Interviewer: The target is a polyhydroxyalkanoic acid system protein from Silvanigrellales: MTMSYVIEEDINSVKSRLSNLIAQEIKKDYVKTSWNKNELIIKIEKMGTSEISIELKDDNGTVNICEVRRKIAMMHKPFASEVEKMVDDILGNKLGAQRA

The starting binder is an antibody Fv: VH: EVQLVESGGGLVKPGGSLRLSCAASGFTFSQFAMHWVRQTPEKRLEWVATIRGFSGKKYFPDSVKGRFTISRDNAKNSLYLQMNSLRAEDTAVYYCARRALVNGGKPAFLPDVWGQGTTVTVSS VL: DIVMTQTPLSLSVTPGQPASISCKSSQRLLGSSGNNYLNWYLQKPGQSPQLLIYYASNRLSGVPDRFSGSGSGTDFTLKISRVEAEDVGVYYCMQQLSYIHTFGGGTKVEIK

Computed backbone of the complex, before any changes:
Amino acid sequence: MTMSYVIEEDINSVKSRLSNLIAQEIKKDYVKTSWNKNELIIKIEKMGTSEISIELKDDNGTVNICEVRRKIAMMHKPFASEVEKMVDDILGNKLGAQRA
Amino acid sequence: EVQLVESGGGLVKPGGSLRLSCAASGFTFSQFAMHWVRQTPEKRLEWVATIRGFSGKKYFPDSVKGRFTISRDNAKNSLYLQMNSLRAEDTAVYYCARRALVNGGKPAFLPDVWGQGTTVTVSS
Amino acid sequence: DIVMTQTPLSLSVTPGQPASISCKSSQRLLGSSGNNYLNWYLQKPGQSPQLLIYYASNRLSGVPDRFSGSGSGTDFTLKISRVEAEDVGVYYCMQQLSYIHTFGGGTKVEIK
């Protein structure tokens, strides 16, 4: 299921809070995260690399948070599913974004 | 059930101050931007202030900028409007309102729930 | 601030007949996403304002389909295809192009 959320907040405040929440909530040594401008890149590095990318776009004071790319190695599917559930929980329950 | 209850209205002299409160219940208050909107005796609607949920960014029209302050206490589910240097033109019913994603054909954040209002009268 | 001008100021309508309300803005309300940030509210007697139409033409869930919104840029219209007794009240347009929101002066709709 492709992640798609919206939140009525300042985009820089969303990036900062999302970064802090990920650091707090995802404590797995095989998960690495980074930002490329407004794109959050989540890598699964465990005997190979998988990647999920989430883009933030500001639209008139509303931030759209959408999964824009996914590259998941076959052996990583269980780990990717778990990470996606954690990110989904962070977006909905911790950040307070609403599914679009 | 989302509920917003305003309080703190009353009669005040020009130049005076008054603090309005809005008690929120039935939702996770800290996740929602909030408004104050007033309705004058002539039935005109005027937006007065907005405050964002966790960023706390605030917005005011020129008519009240520098005189009014909006604040929130997310731990107490409370929204406040501090009104200073009050003028006769500030006489109105003051509503608080929540901004939320509405159900429709297109997603949008809009004031979806309004309180019943509290009356402020500025008169000598 | 963006000035919103509503016409007419009042409207007296025979039940079952159409009604039309105009709202004009002092600047374009079209955002970069292609949305026109113009909303319509109804305030029934003794009640708080209630949203009817958002982003010019999108009807809120539960609003009867006799209400429709149209327009783009600076000129917007709310139409009621057949006015009913429950539609009486004051109609307001509101712009939210920016964080500064402004309302039209209102249009009172009555049954004659």
């Amino acid at each position: 299921m492709t992640m798609s959320y919206v939140i009525e907040e300042d985009i820089n405040s969303v990036k900062s809070r999302l970064s802090n929440l990920i650091a707090q909530e995802i404590k797995k040594d095989y998960v690495k995260t980074s930002w490329n401008k407004n794109e959050l890149i989540i890598k699964i590095e465990k005997m190979g690399t998988s990647e999920i990318s989430i883009e933030l776009k500001d639209d008139n004071g509303t931030v759209n948070i959408c999964e824009v790319r996914r590259k998941i190695a076959m052996m990583h599917k269980p780990f990717a599913s778990e990470v996606e559930k954690m990110v989904d929980d962070i977006l909905g329950n911790k950040l307070g974004a609403q599914r679009a | 059930e989302v509920q917003l209850v305003e309080s703190g209205g009353g009669l005040v002299k020009p130049g005076g101050s008054l603090r309005l409160s809005c008690a929120a219940s039935g939702f996770t208050f800290s996740q929602f931007a909030m408004h104050w909107v007033r309705q004058t005796p002539e039935k005109r609607l005027e937006w007065v202030a907005t405050i964002r949920g966790f960023s706390g960014k605030k917005y005011f029209p020129d008519s009240v900028k520098g005189r009014f302050t909006i604040s929130r206490d997310n731990a107490k589910n409370s929204l406040y409007l501090q009104m200073n240097s009050l003028r006769a033109e500030d006489t109105a019913v003051y509503y608080c309102a929540r901004r939320a994603l509405v159900n429709g054909g297109k997603p949008a954040f809009l004031p979806d729930v309004w309180g019943q209002g509290t009356t402020v009268t500025v008169s000598s | 601030d963006i000035v919103m001008t509503q016409t007419p100021l009042s409207l007296s309508v025979t039940p079952g007949q159409p009604a039309s309300i105009s709202c004009k803005s002092s600047q374009r309300l079209l955002g970069s996403s292609g949305n026109n940030y113009l909303n319509w509210y109804l305030q029934k007697p003794g009640q708080s304002p209630q949203l009817l139409i958002y982003y010019a033409s999108n009807r809120l869930s539960g609003v009867p389909d006799r209400f429709s919104g149209s327009g783009s840029g600076t000129d917007f219209t709310l139409k009621i295809s057949r006015v009913e007794a429950e539609d009486v009240g004051v109609y307001y347009c509101m712009q939210q192009l920016s964080y500064i929101h402004t309302f039209g002066g209102g249009t009172k709709v009555e049954i004659k």

Where do they meet?

Designer: The heavy chain (HC) covers target V6 to D10, helical S13, V14, R17 and L95, and the loop after L95. The light chain (LC) meets target D59 to G61. Numbering is sequential along each chain, and residues without HC or LC belong to the target. All structures and binding effects here are predictions, not experimental findings.

Interviewer: The first step combines HC R52->K, HC F54->N, LC Y37->G and LC L97->G. HC R52 hydrogen-bonds to the E8 and G61 backbones, HC F54 nestles among I7, E9, S13, V14, R17 and L95, and the LC pair bond to D59 and N60. Does this compromise recognition?

Designer: Yes, predicted recognition is compromised, so the baseline stays. None of the new residues holds a steady contact, and the binder shifts. The blame can't be assigned to any one mutation.

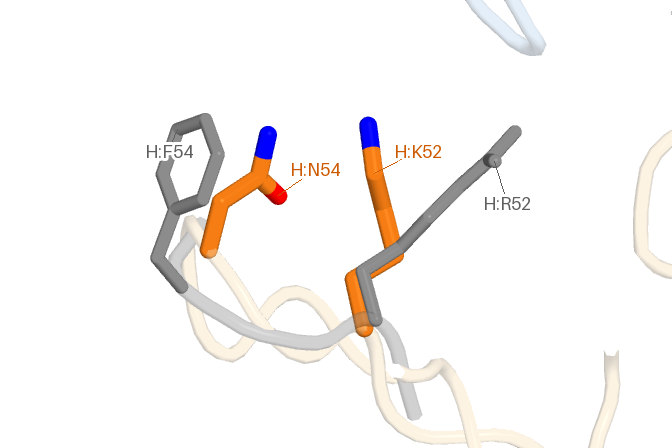
HC F54->N and HC R52->K, with the old binder laid onto the new pose: old side chains are gray, new ones orange, and target residues, blue in other close-ups, too distant to draw. In every panel, a dashed line is a polar contact in that particular model; some don't hold up in repeat predictions, and the text doesn't count them.

Interviewer: HC F109 touches V6, I7, E8 and T62. Does HC F109->P confer improved recognition?

Designer: No; predicted recognition is essentially unaffected, and the baseline stands. Proline keeps only T62, but new contacts elsewhere, including an HC R52 salt bridge to D10, may compensate.

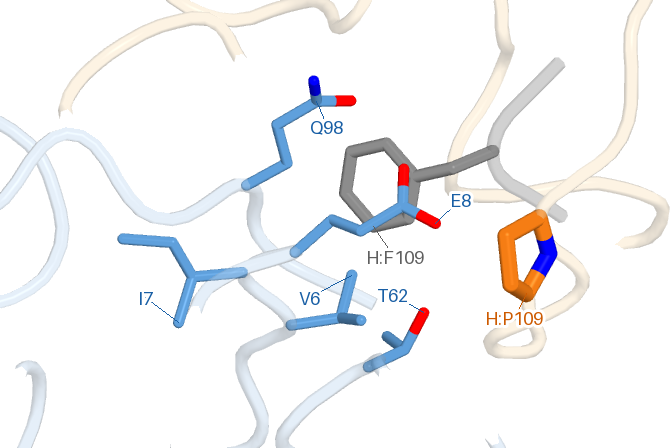
HC F109->P with target V6, I7, E8, T62 and Q98.

Interviewer: HC Q31 rests against G96, and HC R99 forms a salt bridge with E8. Can you tell me whether HC Q31->F with HC R99->K damages the interface?

Designer: No, it is predicted to benefit binding and becomes the baseline. The phenylalanine spreads over N93, L95 and G96, while the lysine has no stable partner. Extra buried surface may outweigh the lost bridge, though neither mutation is isolated.

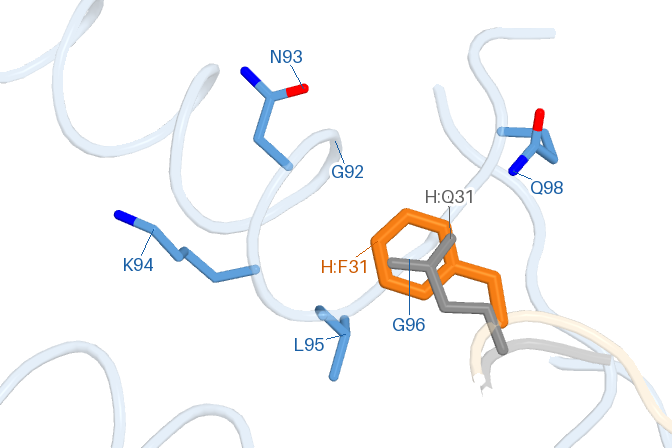
HC Q31->F with target G92 through G96 and Q98.

Interviewer: HC K57 pairs with the charge of D10. If HC K57->D were made, would binding suffer?

Designer: Yes, predicted binding would suffer greatly, so lysine stays. Aspartate loses the D10 contact, and HC G53 loses its bond to E9. This acidic loop probably repels the added negative charge.

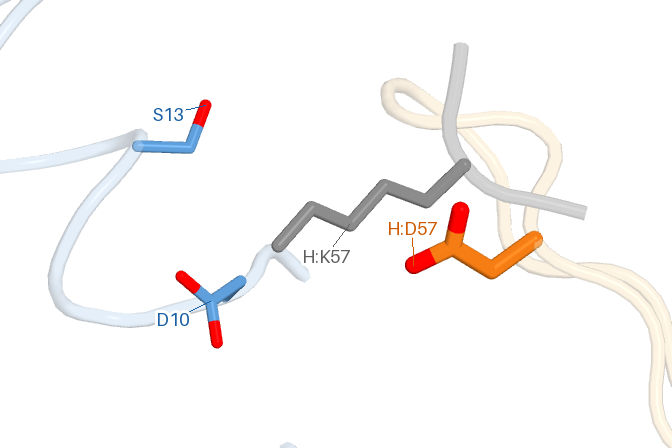
HC K57->D with target D10 and S13.

Interviewer: HC F54 lies against the helical patch, HC S55 hydrogen-bonds to E9, HC K106 grazes A100 and LC L97 grazes N60. How do HC F54->W, HC S55->R, HC K106->I and LC L97->Q look for binding?

Designer: Very poor; predicted binding deteriorates sharply, and the set is dropped. No reliable bound arrangement emerges. Larger side chains beside E9 might crowd it, but there are no contacts to confirm that.

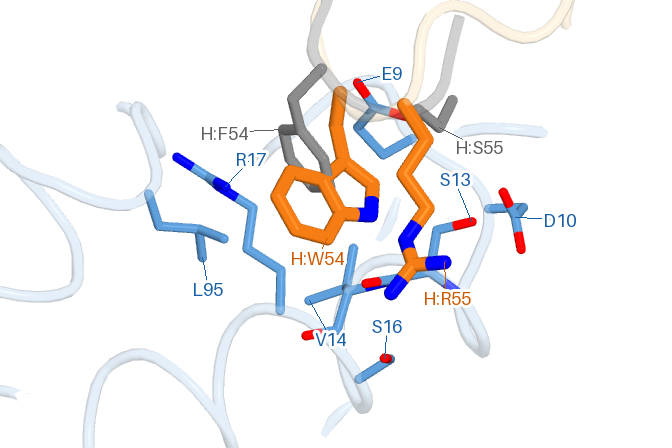
HC F54->W and HC S55->R laid onto the earlier pose, with target E9, S13, V14, R17 and L95.

Interviewer: In this baseline, HC F109 has no lasting contact. Does HC F109->L compromise recognition?

Designer: No, predicted recognition improves, giving a new baseline. Leucine settles against V6 and A100, and HC K99 gains a salt bridge to E8. A smaller, flexible hydrophobe seems to fit here better than the ring.

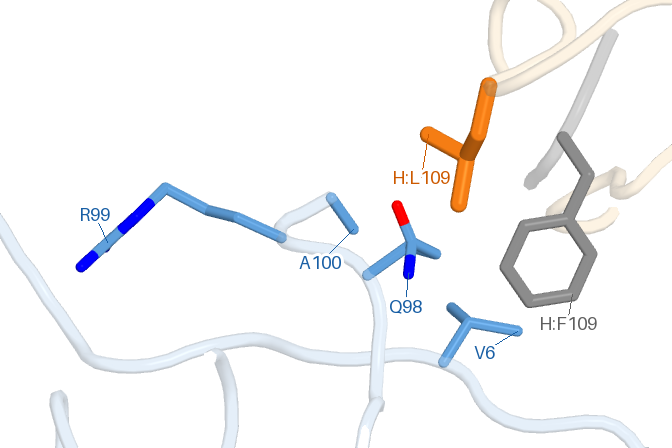
HC F109->L, with the old binder laid onto the new pose, beside target V6, Q98, R99 and A100.

Interviewer: HC R52 bridges to E8 and touches E9 and G61. LC G31 has no steady partner, LC Y37 hydrogen-bonds to D59, and LC Y99 touches N60 and G61. Do HC R52->Y, LC G31->N, LC Y37->K and LC Y99->V confer improved recognition?

Designer: Yes, modelled recognition improves, and all four join the baseline. HC Y52 lies along E8, E9 and D10, and LC V99 touches N60. D59 trades its bond with LC S33 for one with LC N31, and forms a salt bridge with LC K37. Better pairing of that acid plausibly helps, but the credit belongs to the set.

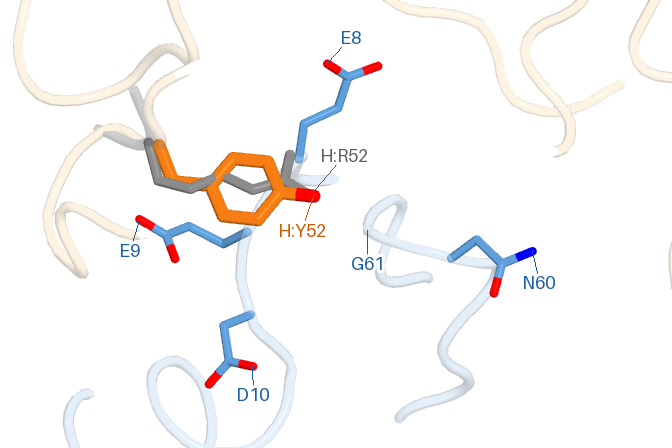
HC R52->Y with target E8, E9, D10, N60 and G61.

Interviewer: HC L110 leans on Q98. Would you be able to tell me whether HC L110->V damages the interface?

Designer: No, binding is expected to hold, and the baseline is unchanged. The shorter valine loses Q98, but HC L101 gains a backbone bond to it, perhaps offsetting the loss.

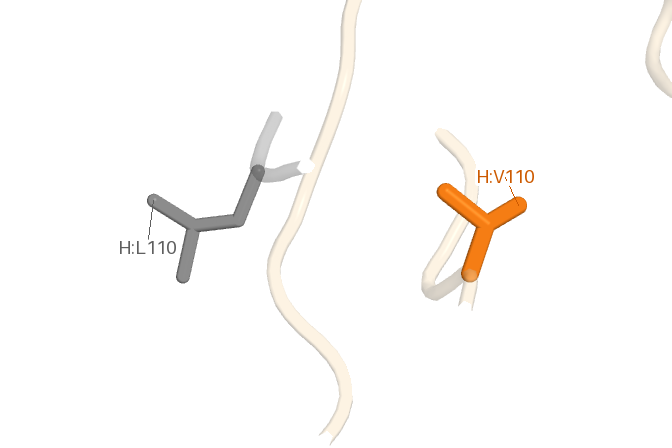
HC L110->V, with the old binder laid onto the new pose and no target residue near enough to draw.

Interviewer: HC A33 brushes E8, HC F54 covers E9 and the helical patch, HC L101 touches V6, E8 and Q98, and HC N103 touches V6. With HC A33->Y, HC F54->Q, HC L101->Y and HC N103->I, would binding suffer?

Designer: Yes, predicted binding would suffer severely, and none is kept. The binder can't be placed reliably, so the cause is uncertain. Losing the phenyl ring and crowding E8 with tyrosines are both candidates.

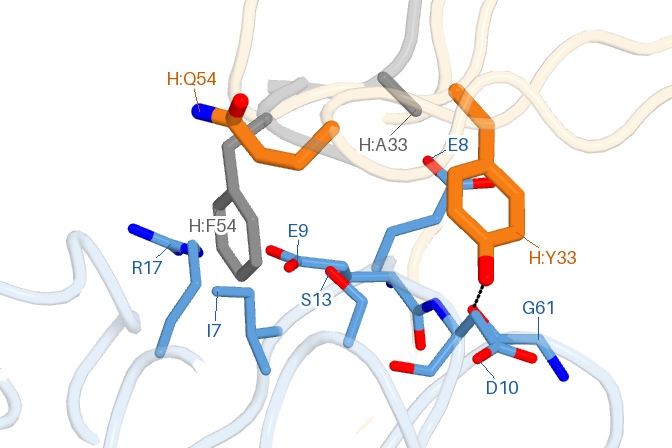
HC F54->Q and HC A33->Y with target I7 through D10, S13, R17 and G61.

Interviewer: HC F54 contacts E9, S13, V14, R17 and L95. How does HC F54->K alone look?

Designer: Poor; computed binding deteriorates, so phenylalanine stays. Lysine keeps the backbone bond to E9 but otherwise rests only against R17, another positive charge. Lost hydrophobic packing and repulsion probably both count.

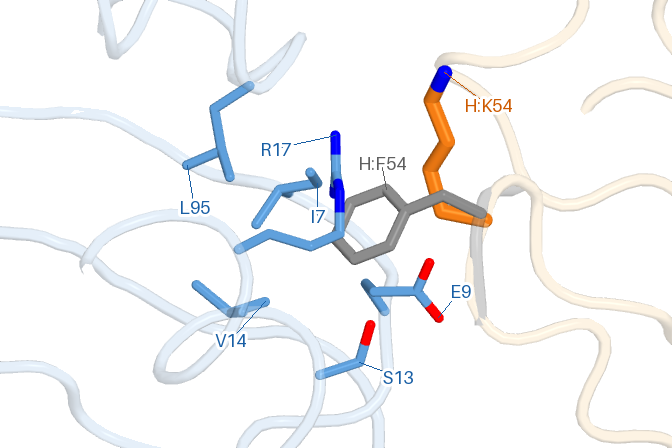
HC F54->K with target I7, E9, S13, V14, R17 and L95.

Interviewer: HC K57 still bridges to D10. Does HC K57->S compromise recognition?

Designer: No, predicted recognition is about the same, and the baseline stands. Serine only skims D10. The bridge therefore looks dispensable, suggesting that aspartate's problem is its negative charge.

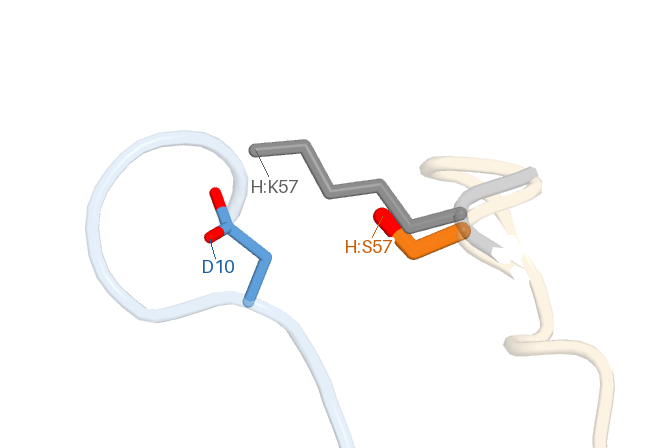
HC K57->S with target D10.

Interviewer: HC S55 bonds to E9 through backbone and side chain, and HC K99 pairs with E8. Do HC S55->D and HC K99->N confer improved recognition?

Designer: No, predicted recognition worsens greatly, and both are discarded. There is no dependable complex to inspect. Plausibly, placing an acid beside E9 while removing E8's countercharge makes the surfaces repel.

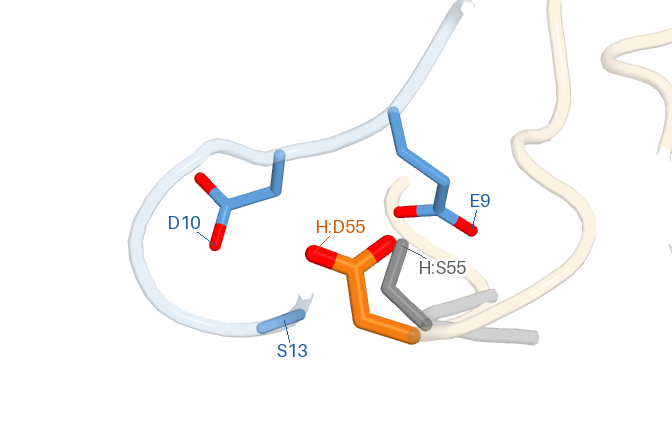
HC S55->D laid onto the earlier pose, with target E9, D10 and S13.

Interviewer: HC Y52 lines E8 to D10, next to where HC S55 holds E9. Can you tell me whether HC Y52->N with HC S55->T damages the interface?

Designer: Yes, binding is expected to suffer badly, so the baseline remains. Asparagine makes no persistent contact, threonine just brushes E9 and S13, and HC G53 and HC F54 lose their backbone bonds to E9. The missing ring, threonine's extra methyl, or both may unseat the loop.

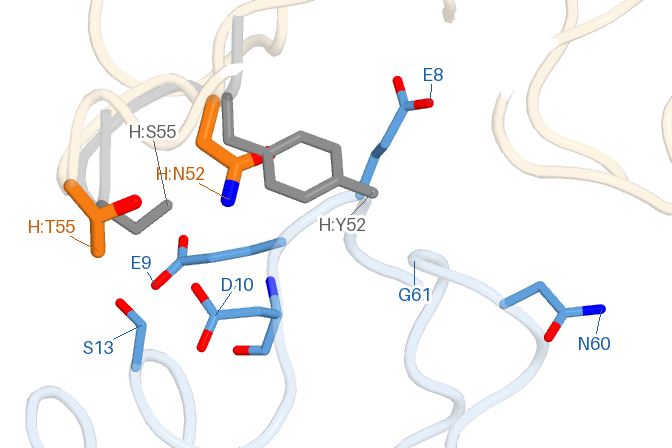
HC Y52->N and HC S55->T with target E8, E9, D10, S13, N60 and G61.

Interviewer: This step combines HC Y52->G, HC F54->I, HC K57->T and HC L101->V. The old residues touch, respectively, E8 to D10, the helical patch, D10, and V6, E8 and Q98. If these were made, would binding suffer?

Designer: Yes, modelled binding would suffer heavily, and the set is dropped. No convincing placement remains to explain it, though trimming so many contacting side chains presumably removes too much packing.

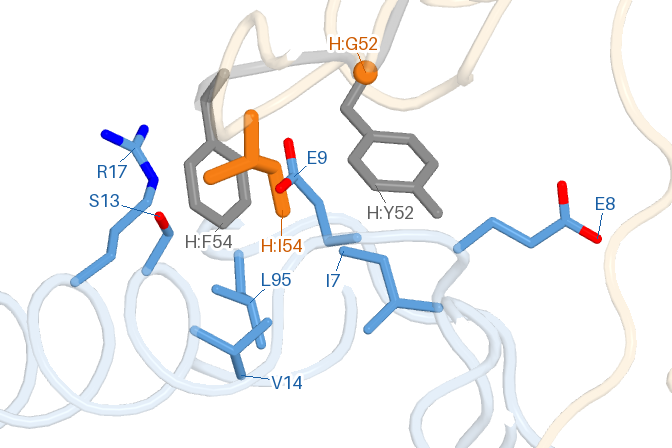
HC F54->I and HC Y52->G laid onto the earlier pose, with target I7, E8, E9, S13, V14, R17 and L95.

Interviewer: HC S55 hydrogen-bonds to E9. How does HC S55->Y look by itself?

Designer: Very poor; predicted binding deteriorates steeply, so serine stays. Tyrosine reaches S13 and R17, but the E9 bonds from this position, HC G53 and HC F54 all disappear. Its bulk apparently keeps the loop from closing around the glutamate.

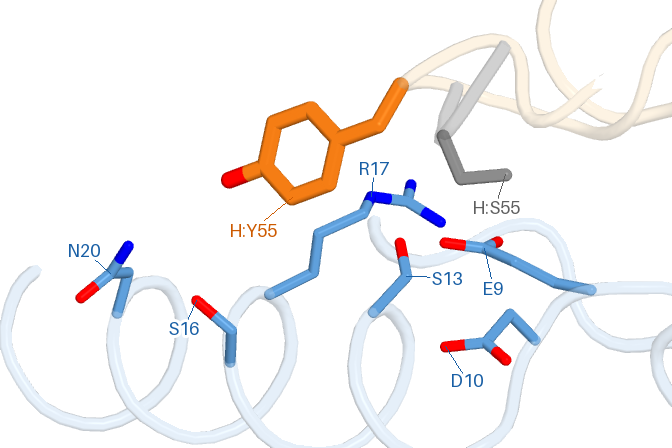
HC S55->Y with target E9, D10, S13, S16, R17 and N20.

Interviewer: HC A100 scarcely reaches E8, and the LC L97 backbone bonds to N60. Do HC A100->P and LC L97->Q compromise recognition?

Designer: No, computed recognition is essentially unaffected, and neither is adopted. Proline has no steady contact, while glutamine keeps the N60 bond, probably because a backbone interaction asks little of this side chain.

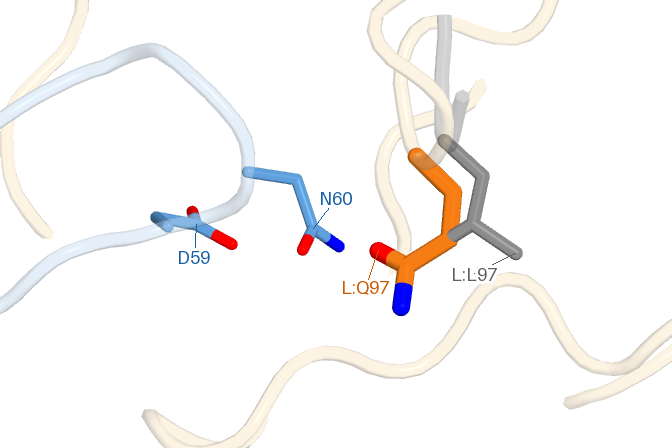
LC L97->Q with target D59 and N60.

Interviewer: Does HC K57->N, replacing the salt-bridge partner of D10, confer improved recognition?

Designer: No; predicted recognition hardly moves, and the baseline holds. Asparagine touches D10 only lightly, and HC F54 gains contact with I7. As with serine, a neutral polar residue seems sufficient.

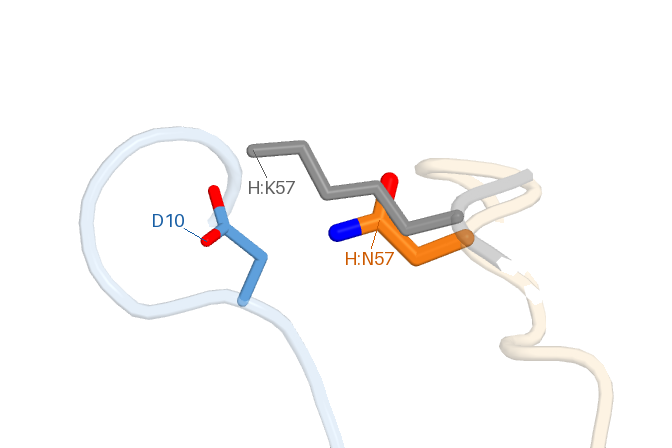
HC K57->N with target D10.

Interviewer: HC A33 grazes E8, HC F54 covers the helical patch, HC S55 holds E9 and HC L110 touches Q98. Can you tell me whether HC A33->S, HC F54->N, HC S55->T and HC L110->T damage the interface?

Designer: Yes, binding is predicted to suffer greatly, and none is retained. The binder shifts. HC S33 gains a hydrogen bond to E8, but HC N54 touches only R17, HC T55 meets E9 without bonding, and HC T110 loses Q98. The loosened hold on E9 and the helices is the likely cost.

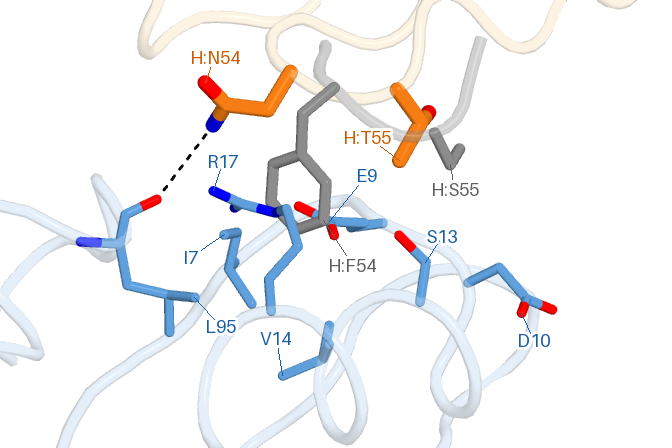
HC F54->N and HC S55->T with target I7, E9, D10, S13, V14, R17 and L95.

Interviewer: Which design comes out best?

Designer: The baseline from step seven, carrying HC Q31->F, HC R52->Y, HC R99->K, HC F109->L, LC G31->N, LC Y37->K and LC Y99->V. Its interface is confidently modelled, and its predicted binding is far better than the start's: VH: EVQLVESGGGLVKPGGSLRLSCAASGFTFSFFAMHWVRQTPEKRLEWVATIYGFSGKKYFPDSVKGRFTISRDNAKNSLYLQMNSLRAEDTAVYYCARKALVNGGKPALLPDVWGQGTTVTVSS VL: DIVMTQTPLSLSVTPGQPASISCKSSQRLLNSSGNNKLNWYLQKPGQSPQLLIYYASNRLSGVPDRFSGSGSGTDFTLKISRVEAEDVGVYYCMQQLSVIHTFGGGTKVEIK

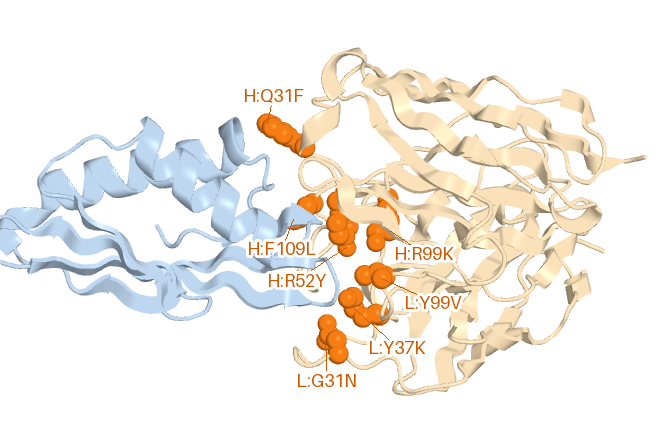
The whole final complex, with the target pale blue, the binder pale orange and side chains that differ from the start as orange spheres.

Interviewer: What does this target want from a binder?

Designer: The predictions favor a loop that cradles E9 with the backbones of HC G53, HC F54 and HC S55, plus serine's small hydroxyl side chain. They also favor the HC F54 ring against S13, V14, R17 and L95, and leucine at HC 109 against V6 and A100.

Other preferences rest on combined mutations: aromatic HC F31 beside L95 and G96, HC Y52 along E8 to D10, hydrophobic HC L101 over V6, positive HC K99 facing E8, and LC N31 with LC K37 around D59. HC 57 tolerates lysine or the neutral polar residues tried, and HC 110 accepts valine.

The models disfavor negative charge facing the acidic E8 to D10 stretch, bulk at HC 55, and a polar or positive replacement for HC F54. New contacts elsewhere don't appear to repay losing the hydrogen-bond network around E9.